Edits to a nanobody designed against the toxin ParE1/3/4

Target, the Enterobacterales toxin ParE1/3/4: MGTFTLTDDAKEDLKEVKAYSLQHWNSAITRVYLQGMRNTMQIVADNDMGIDISAETWPGILCWPYERHSFFFVRVKGVIQVIGILHQSRLPKVLLKRRPA

Starting nanobody (VHH): QLQLVESGGGLVQAGGSMRLSCAASGSISSYVSGWHRQAPGKQRELVAAIAGEATYYDDSVKGRFTISRDNTKNTVYLQMNSLKVEDTAVYYCARYSFSYPDNPVYWGQGTQVTVSS

The predicted pose of the binder on its target:
């Protein structure tokens, strides 16, 4: 069974998705959307899934789509660390500021 | 344009079961799908919702109703078991778009469910 964690940046991205959803919908729809996203992260962690986007970001970054968002992560021995969550209208290059030194 | 058509409503005895269907003209995998209901003189209320594998149910229907989807048929279902007279309403399917900046909700026309004692 794989595990996933979120960086502080990814947690802030989740808060932004939640806030946007609550501004436009309601708490029930927001809860379902976010729970579905977390369930998808678990599936990706449990399996060898991920689309290599190193060319648009930096070496080792993978992504996976969930509905109208994508999450971005690194994988180390069955653990994924989610470093970002972007609406699909945004380009992955906005993540470059998050590259470790 | 996404179009939604409900079917499966009608008359049923209390304690009975009924399955509602909501067929869509476009892909449903990019939307939160939901069922709402509106009883006479009441506001429309969310009954159940599904996104990916995640589901939500109103407390009044938990354990009795099940939402599901079939992406190959672009269809969302509501299986309603142990029906009560209080479940009598027009049932509407909905799709919630997270299409920034335009976030429409697409509604079906509704299907009547009548539960008789």
């Amino acid at each position: 069974m794989g595990t996933f964690t979120l960086t502080d940046d990814a947690k802030e991205d989740l808060k932004e998705v939640k806030a946007y959803s609550l501004q436009h919908w309601n708490s029930a729809i927001t809860r379902v959307y976010l729970q579905g996203m977390r369930n998808t992260m678990q599936i990706v962690a449990d399996n060898d899934m991920g689309i290599d986007i190193s060319a648009e970001t930096w070496p080792g970054i993978l992504c996976w789509p969930y509905e109208r968002h994508s999450f971005f992560f690194v994988r180390v021995k069955g653990v994924i660390q989610v470093i970002g969550i972007l609406h699909q209208s945004r380009l992955p290059k906005v993540l470059l500021k998050r590259r470790p030194a | 344009q996404l179009q939604l058509v409900e079917s499966g409503g009608g008359l049923v005895q209390a304690g009975g079961s009924m399955r509602l269907s909501c067929a869509a003209s476009g892909s449903i995998s990019s939307y939160v799908s939901g069922w709402h209901r509106q009883a006479p003189g009441k506001q429309r209320e969310l009954v159940a919702a599904i996104a990916g594998e995640a589901t939500y149910y109103d407390d009044s229907v938990k354990g009795r109703f099940t939402i599901s989807r079939d992406n190959t048929k672009n269809t969302v279902y509501l299986q309603m078991n142990s029906l009560k007279v209080e479940d009598t309403a027009v049932y509407y399917c909905a799709r919630y778009s997270f299409s920034y900046p335009d976030n429409p909700v697409y509604w079906g026309q509704g299907t009547q469910v009548t539960v008789s004692s």

The site was a largely helical face of the toxin, with Glu67, Arg68 and His87 alongside. The binder's CDR3 loop lay against target Tyr20 and Trp25, and CDR2 against target Ala28, Val32 and Gln35. Numbering is sequential along each chain and follows no antibody scheme. All structures and effects on binding were computed, from a model's assessment of the interface, and none was measured. Each mutant was built on and compared with the best design so far, called the template.

The first mutant, Val32Trp, altered a CDR1 valine that rested against target Ile29 and Tyr33. Predicted binding was weaker, and the edit was dropped. The binder could not be placed reliably, perhaps because tryptophan was too bulky for the space.

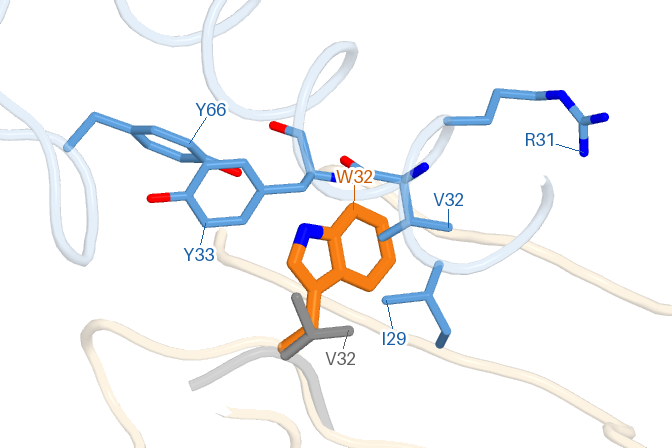
Val32Trp, overlaid on the template's pose near target Ile29 and Tyr33, with the old side chain gray, the new one orange and target residues blue. Here and below, any dashes link polar atoms that lie close in one sampled model; some don't hold up in repeat predictions, and the text doesn't count them.

Ala49Ile and Thr55Arg were made together in CDR2, where both old residues grazed target Val32 and the alanine also grazed Ile29. This mutant was a poorer predicted binder and was discarded. Its position on the toxin was uncertain, so no contacts could explain the loss.

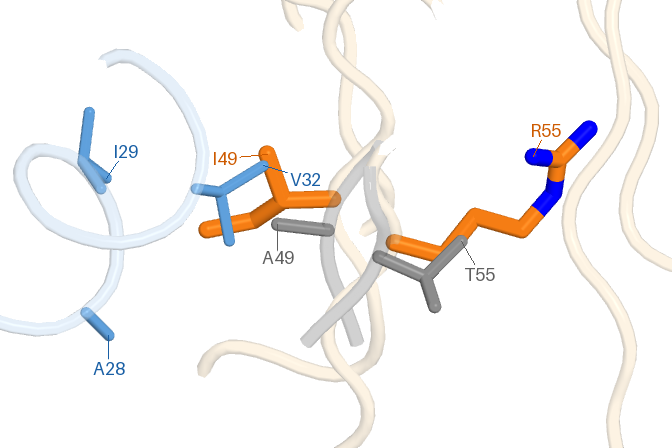
Ala49Ile and Thr55Arg beside target Ala28, Ile29 and Val32.

Asn103Val replaced a CDR3 asparagine lying against target Tyr20 and Trp25. Predicted binding was stronger, and the mutant became the template. Valine kept those partners and added target His24, while binder Ser30 met target Glu67. A nonpolar side chain probably suited this aromatic patch better than an amide, which is costly to withdraw from water.

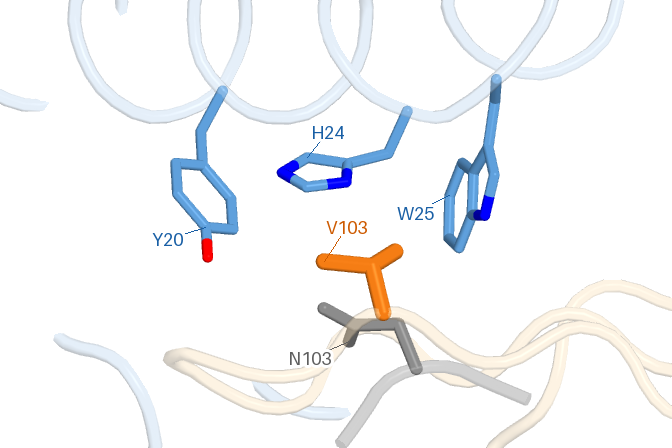
Asn103Val with target Tyr20, His24 and Trp25.

Val103Leu lengthened the side chain that now touched target Tyr20, His24 and Trp25. The result was a far better predicted binder, adopted as the template. Leucine retained that packing and gained a backbone hydrogen bond to target Trp25. Binder Asp102 gained one to target His24, although binder Val32 lost contact with target Trp25. Leucine's reach may have let the loop settle where its backbone could also engage the toxin.

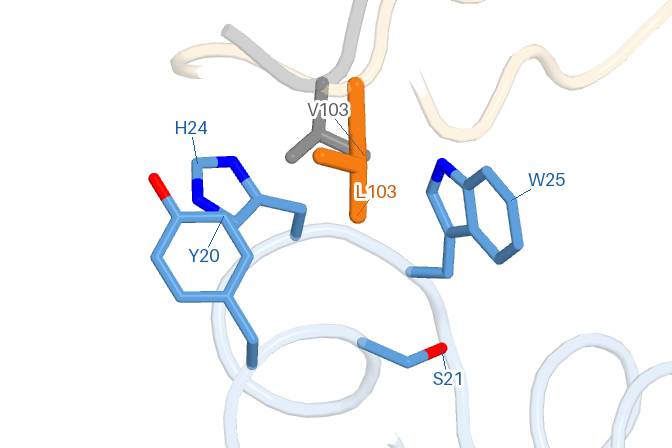
Val103Leu with target Tyr20, Ser21, His24 and Trp25.

The next mutant combined Ala54Asn, at a CDR2 contact with target Gln35, and Leu103Ser, at the aromatic patch. Predicted binding was much weaker, and the template stood. Asparagine touched target Gln35 and Gly36. Serine held on to target His24 and Trp25 but lost Tyr20, and binder Asp102 lost its hydrogen bond. Despite new contacts from binder Phe98 and Ser99, the missing leucine plausibly mattered, though the edits were not separated.

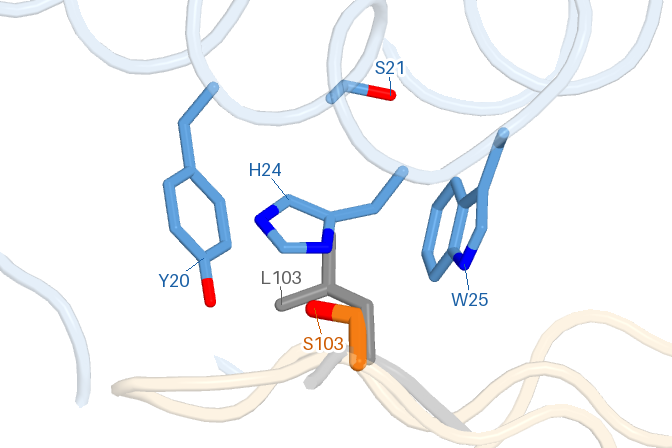
Leu103Ser with target Tyr20, Ser21, His24 and Trp25.

Leu103Asn returned the starting residue to the aromatic patch, together with Val105Ile, whose valine only brushed target Trp25. The pair gave a far poorer predicted binder and was not kept. Asparagine hydrogen-bonded to target Tyr20 and His24, and isoleucine packed against Trp25. However, binder Ser97 lost its hydrogen bond to target Arg68, and binder Phe98 lost target Val17 and His69. The local gains may have come at the expense of the rest of the loop's fit.

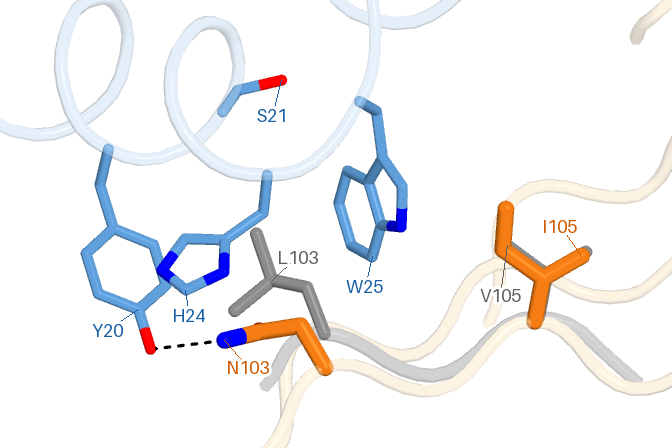
Leu103Asn and Val105Ile near target Tyr20, His24 and Trp25.

Tyr96Phe removed only the hydroxyl from a CDR3 tyrosine seated on target Trp25 and Ile29. Predicted binding fell sharply, so tyrosine stayed. No dependable bound arrangement emerged. The hydroxyl may have supported the loop's shape, but the target contacts did not reveal its role.

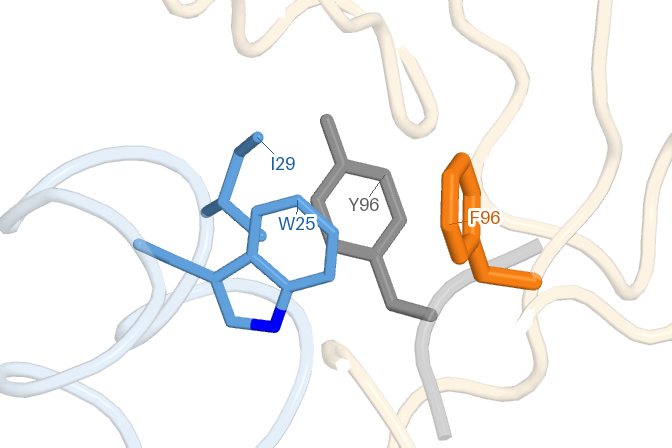
Tyr96Phe against target Trp25 and Ile29.

Ser99Gly removed a CDR3 side chain in marginal contact with target Arg68 and His87. Predicted binding was far weaker, and serine was retained. The model found no convincing placement for the binder, possibly because glycine's flexibility loosened the loop next to Phe98.

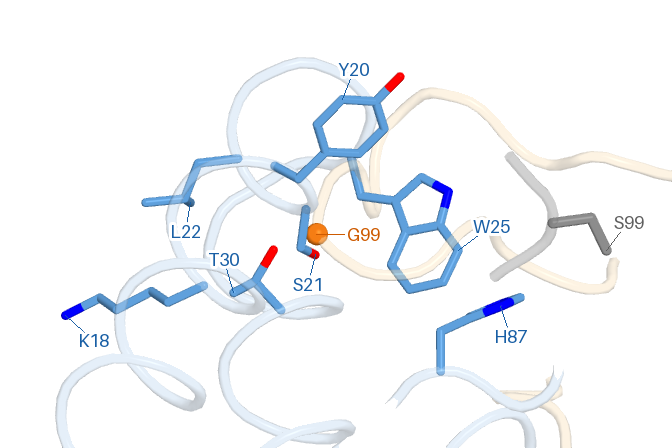
Ser99Gly, overlaid on the template's pose, with target residues including Tyr20, Trp25 and His87.

Ile50Gln, at a CDR2 residue that skimmed target Val32, was paired with Tyr96Ile, at the ring contacting target Trp25 and Ile29. This was a much poorer predicted binder and was set aside. Its binding geometry was unresolved. The result fitted a need for tyrosine at binder position 96, although the glutamine could also have contributed.

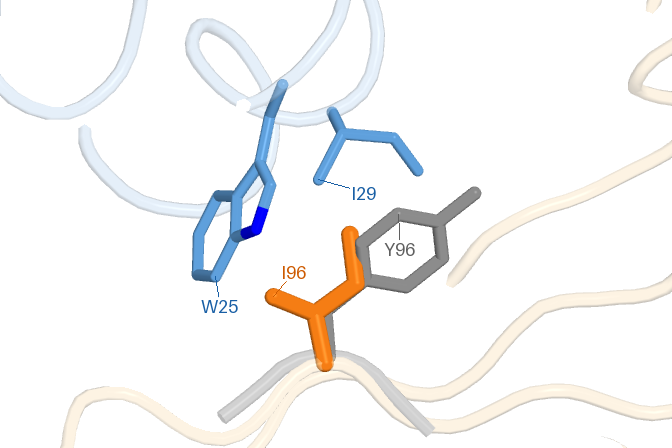
Tyr96Ile, overlaid on the template's pose, with target Trp25 and Ile29.

Glu53Thr and Tyr100Leu came together. The CDR2 glutamate lay at the fringe of target Asn39 and Ile43, and the CDR3 tyrosine leaned on target Tyr20 and His87. Predicted binding strengthened, and both edits entered the template. Threonine formed a hydrogen bond to target Asn39, while leucine kept the tyrosine's partners. The short polar side chain's new bond offered a likely explanation, but this mutant alone could not assign the credit.

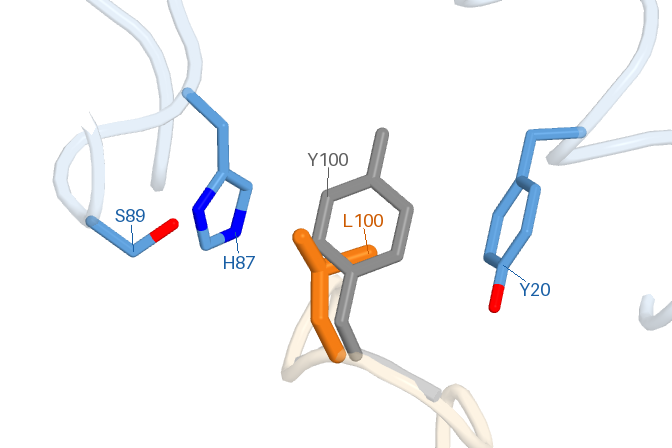
Tyr100Leu with target Tyr20, His87 and Ser89.

Tyr56Glu put a charge in place of a CDR2 ring that covered target Ala28 and Val32. The mutant was a far poorer predicted binder and was dropped. Glutamate formed a salt bridge with target Arg31 and still touched Val32, but lost Ala28. A salt bridge probably could not repay the loss of broad packing over these small nonpolar residues.

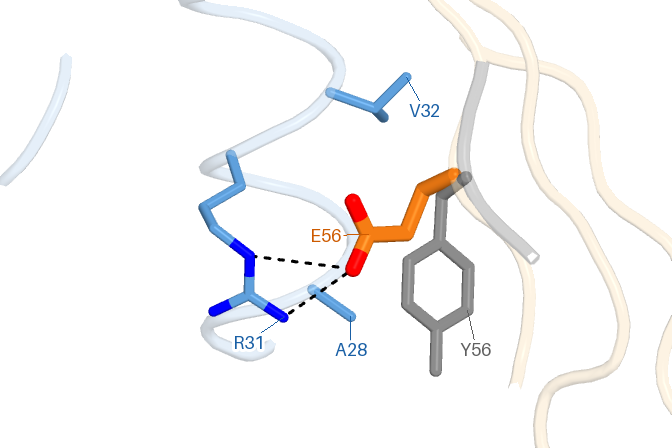
Tyr56Glu with target Ala28, Arg31 and Val32.

Thr55Ile changed the neighboring binder residue, which made only glancing contact with target Val32. Predicted binding was essentially unchanged, and the template kept threonine. Isoleucine was equally peripheral, so its extra nonpolar surface apparently found little to cover.

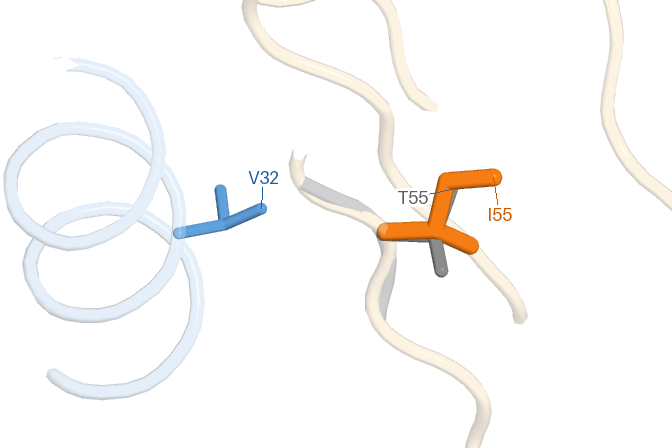
Thr55Ile beside target Val32.

Ser99Phe and Pro101Tyr introduced aromatic rings into CDR3, where the serine now brushed target Arg68 and the proline's backbone hydrogen-bonded to target Tyr20 and His24. Predicted binding weakened greatly, and neither edit was kept. Phenylalanine reached target His87, but tyrosine found no consistent partner. Binder Leu100, Asp102 and Leu103 lost contacts with target His87, His24 and Tyr20, respectively. Added bulk or the loss of proline's rigidity may have reshaped the loop, outweighing new bonds to target Glu67 and Trp25.

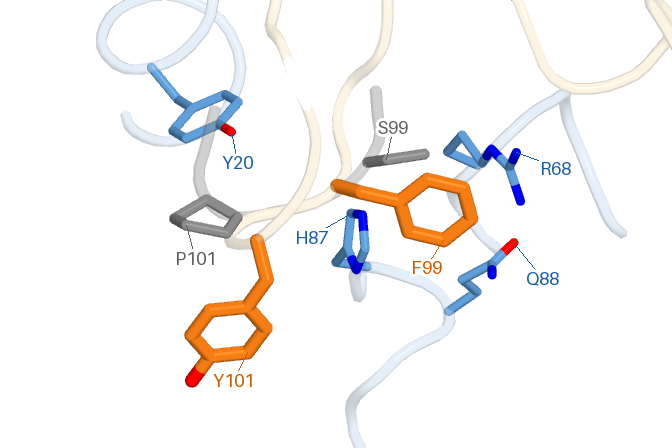
Ser99Phe and Pro101Tyr near target Tyr20, Arg68 and His87.

Leu100Tyr restored tyrosine where leucine lay against target Tyr20 and His87. The mutant was about as good a predicted binder as the template, which kept leucine. Tyrosine touched the same residues, and added binder contacts with target Glu67 and Arg68 brought no evident benefit. Because either residue served at position 100, the earlier paired gain most likely came from Glu53Thr.

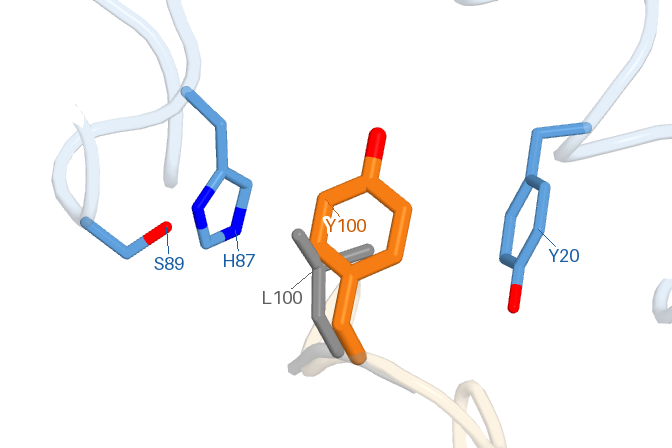
Leu100Tyr with target Tyr20, His87 and Ser89.

Ala51Met was combined with Phe98Ile. The CDR2 alanine sat on target Val32, while the CDR3 phenylalanine nestled among target Val17, Tyr20, Ser21, Trp25, Tyr33, Arg68 and His69, with a backbone hydrogen bond to His87. Predicted binding was much weaker, and the template was retained. The complex could not be modelled with confidence. Isoleucine may have underfilled the ring's pocket, or methionine may have crowded the helix.

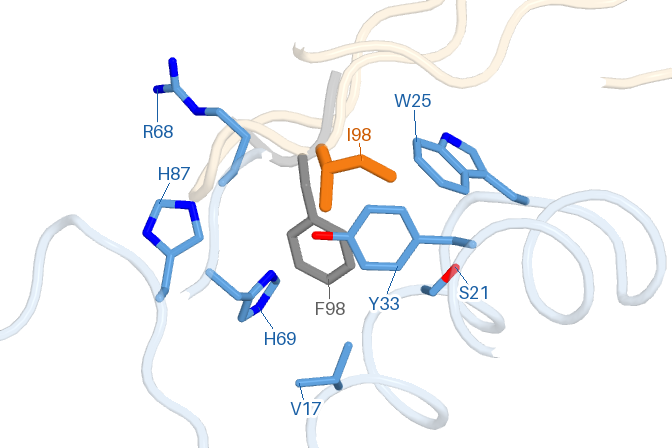
Phe98Ile among target residues including Val17, Trp25, Tyr33 and His69.

Leu100Ser and Leu103Gly removed CDR3 leucines that shared target Tyr20, the former also touching His87 and the latter His24 and Trp25. A far poorer predicted binder resulted and was discarded. Neither new residue held a lasting contact, and binder Pro101 and Asp102 lost backbone hydrogen bonds. New polar contacts with target Glu67 and Arg68 apparently could not replace the nonpolar packing.

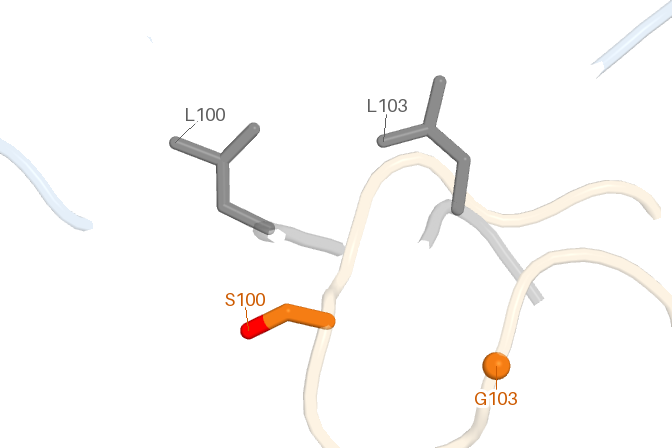
Leu100Ser and Leu103Gly, with the template overlaid on the mutant's pose.

The best design carried Glu53Thr, Tyr100Leu and Asn103Leu. It was a far better predicted binder than the starting nanobody, and its interface was modelled with confidence.

Final sequence: QLQLVESGGGLVQAGGSMRLSCAASGSISSYVSGWHRQAPGKQRELVAAIAGTATYYDDSVKGRFTISRDNTKNTVYLQMNSLKVEDTAVYYCARYSFSLPDLPVYWGQGTQVTVSS

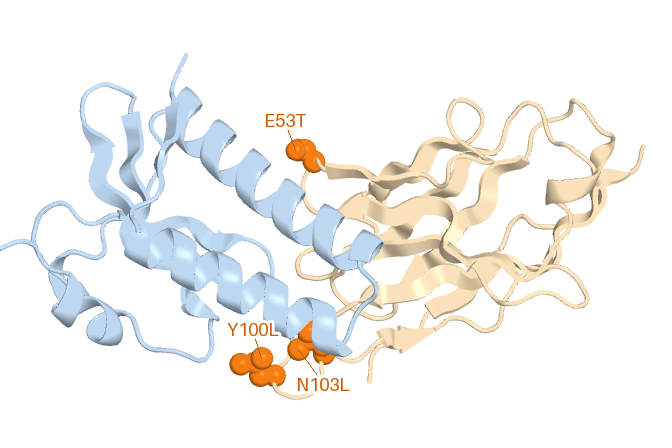
The final complex, with the target pale blue, the binder pale orange and side chains that differ from the start as orange spheres.

The predictions favored an interface carried by CDR3, with binder Phe98 in its pocket and nonpolar side chains on the toxin's aromatic patch. At binder position 103, facing target Tyr20, His24 and Trp25, leucine surpassed valine, which surpassed asparagine. Position 100 accepted leucine or tyrosine, whereas Tyr96 did not tolerate even phenylalanine. In CDR2, the predictions favored the Tyr56 ring over target Ala28 and Val32, and a short hydrogen-bonding residue, Thr53, at target Asn39. They disfavored tryptophan at binder position 32, glycine at 99, and combinations that replaced Phe98, Pro101 or Leu103. Extra hydrogen bonds or salt bridges did not rescue predicted binding when the central packing was lost.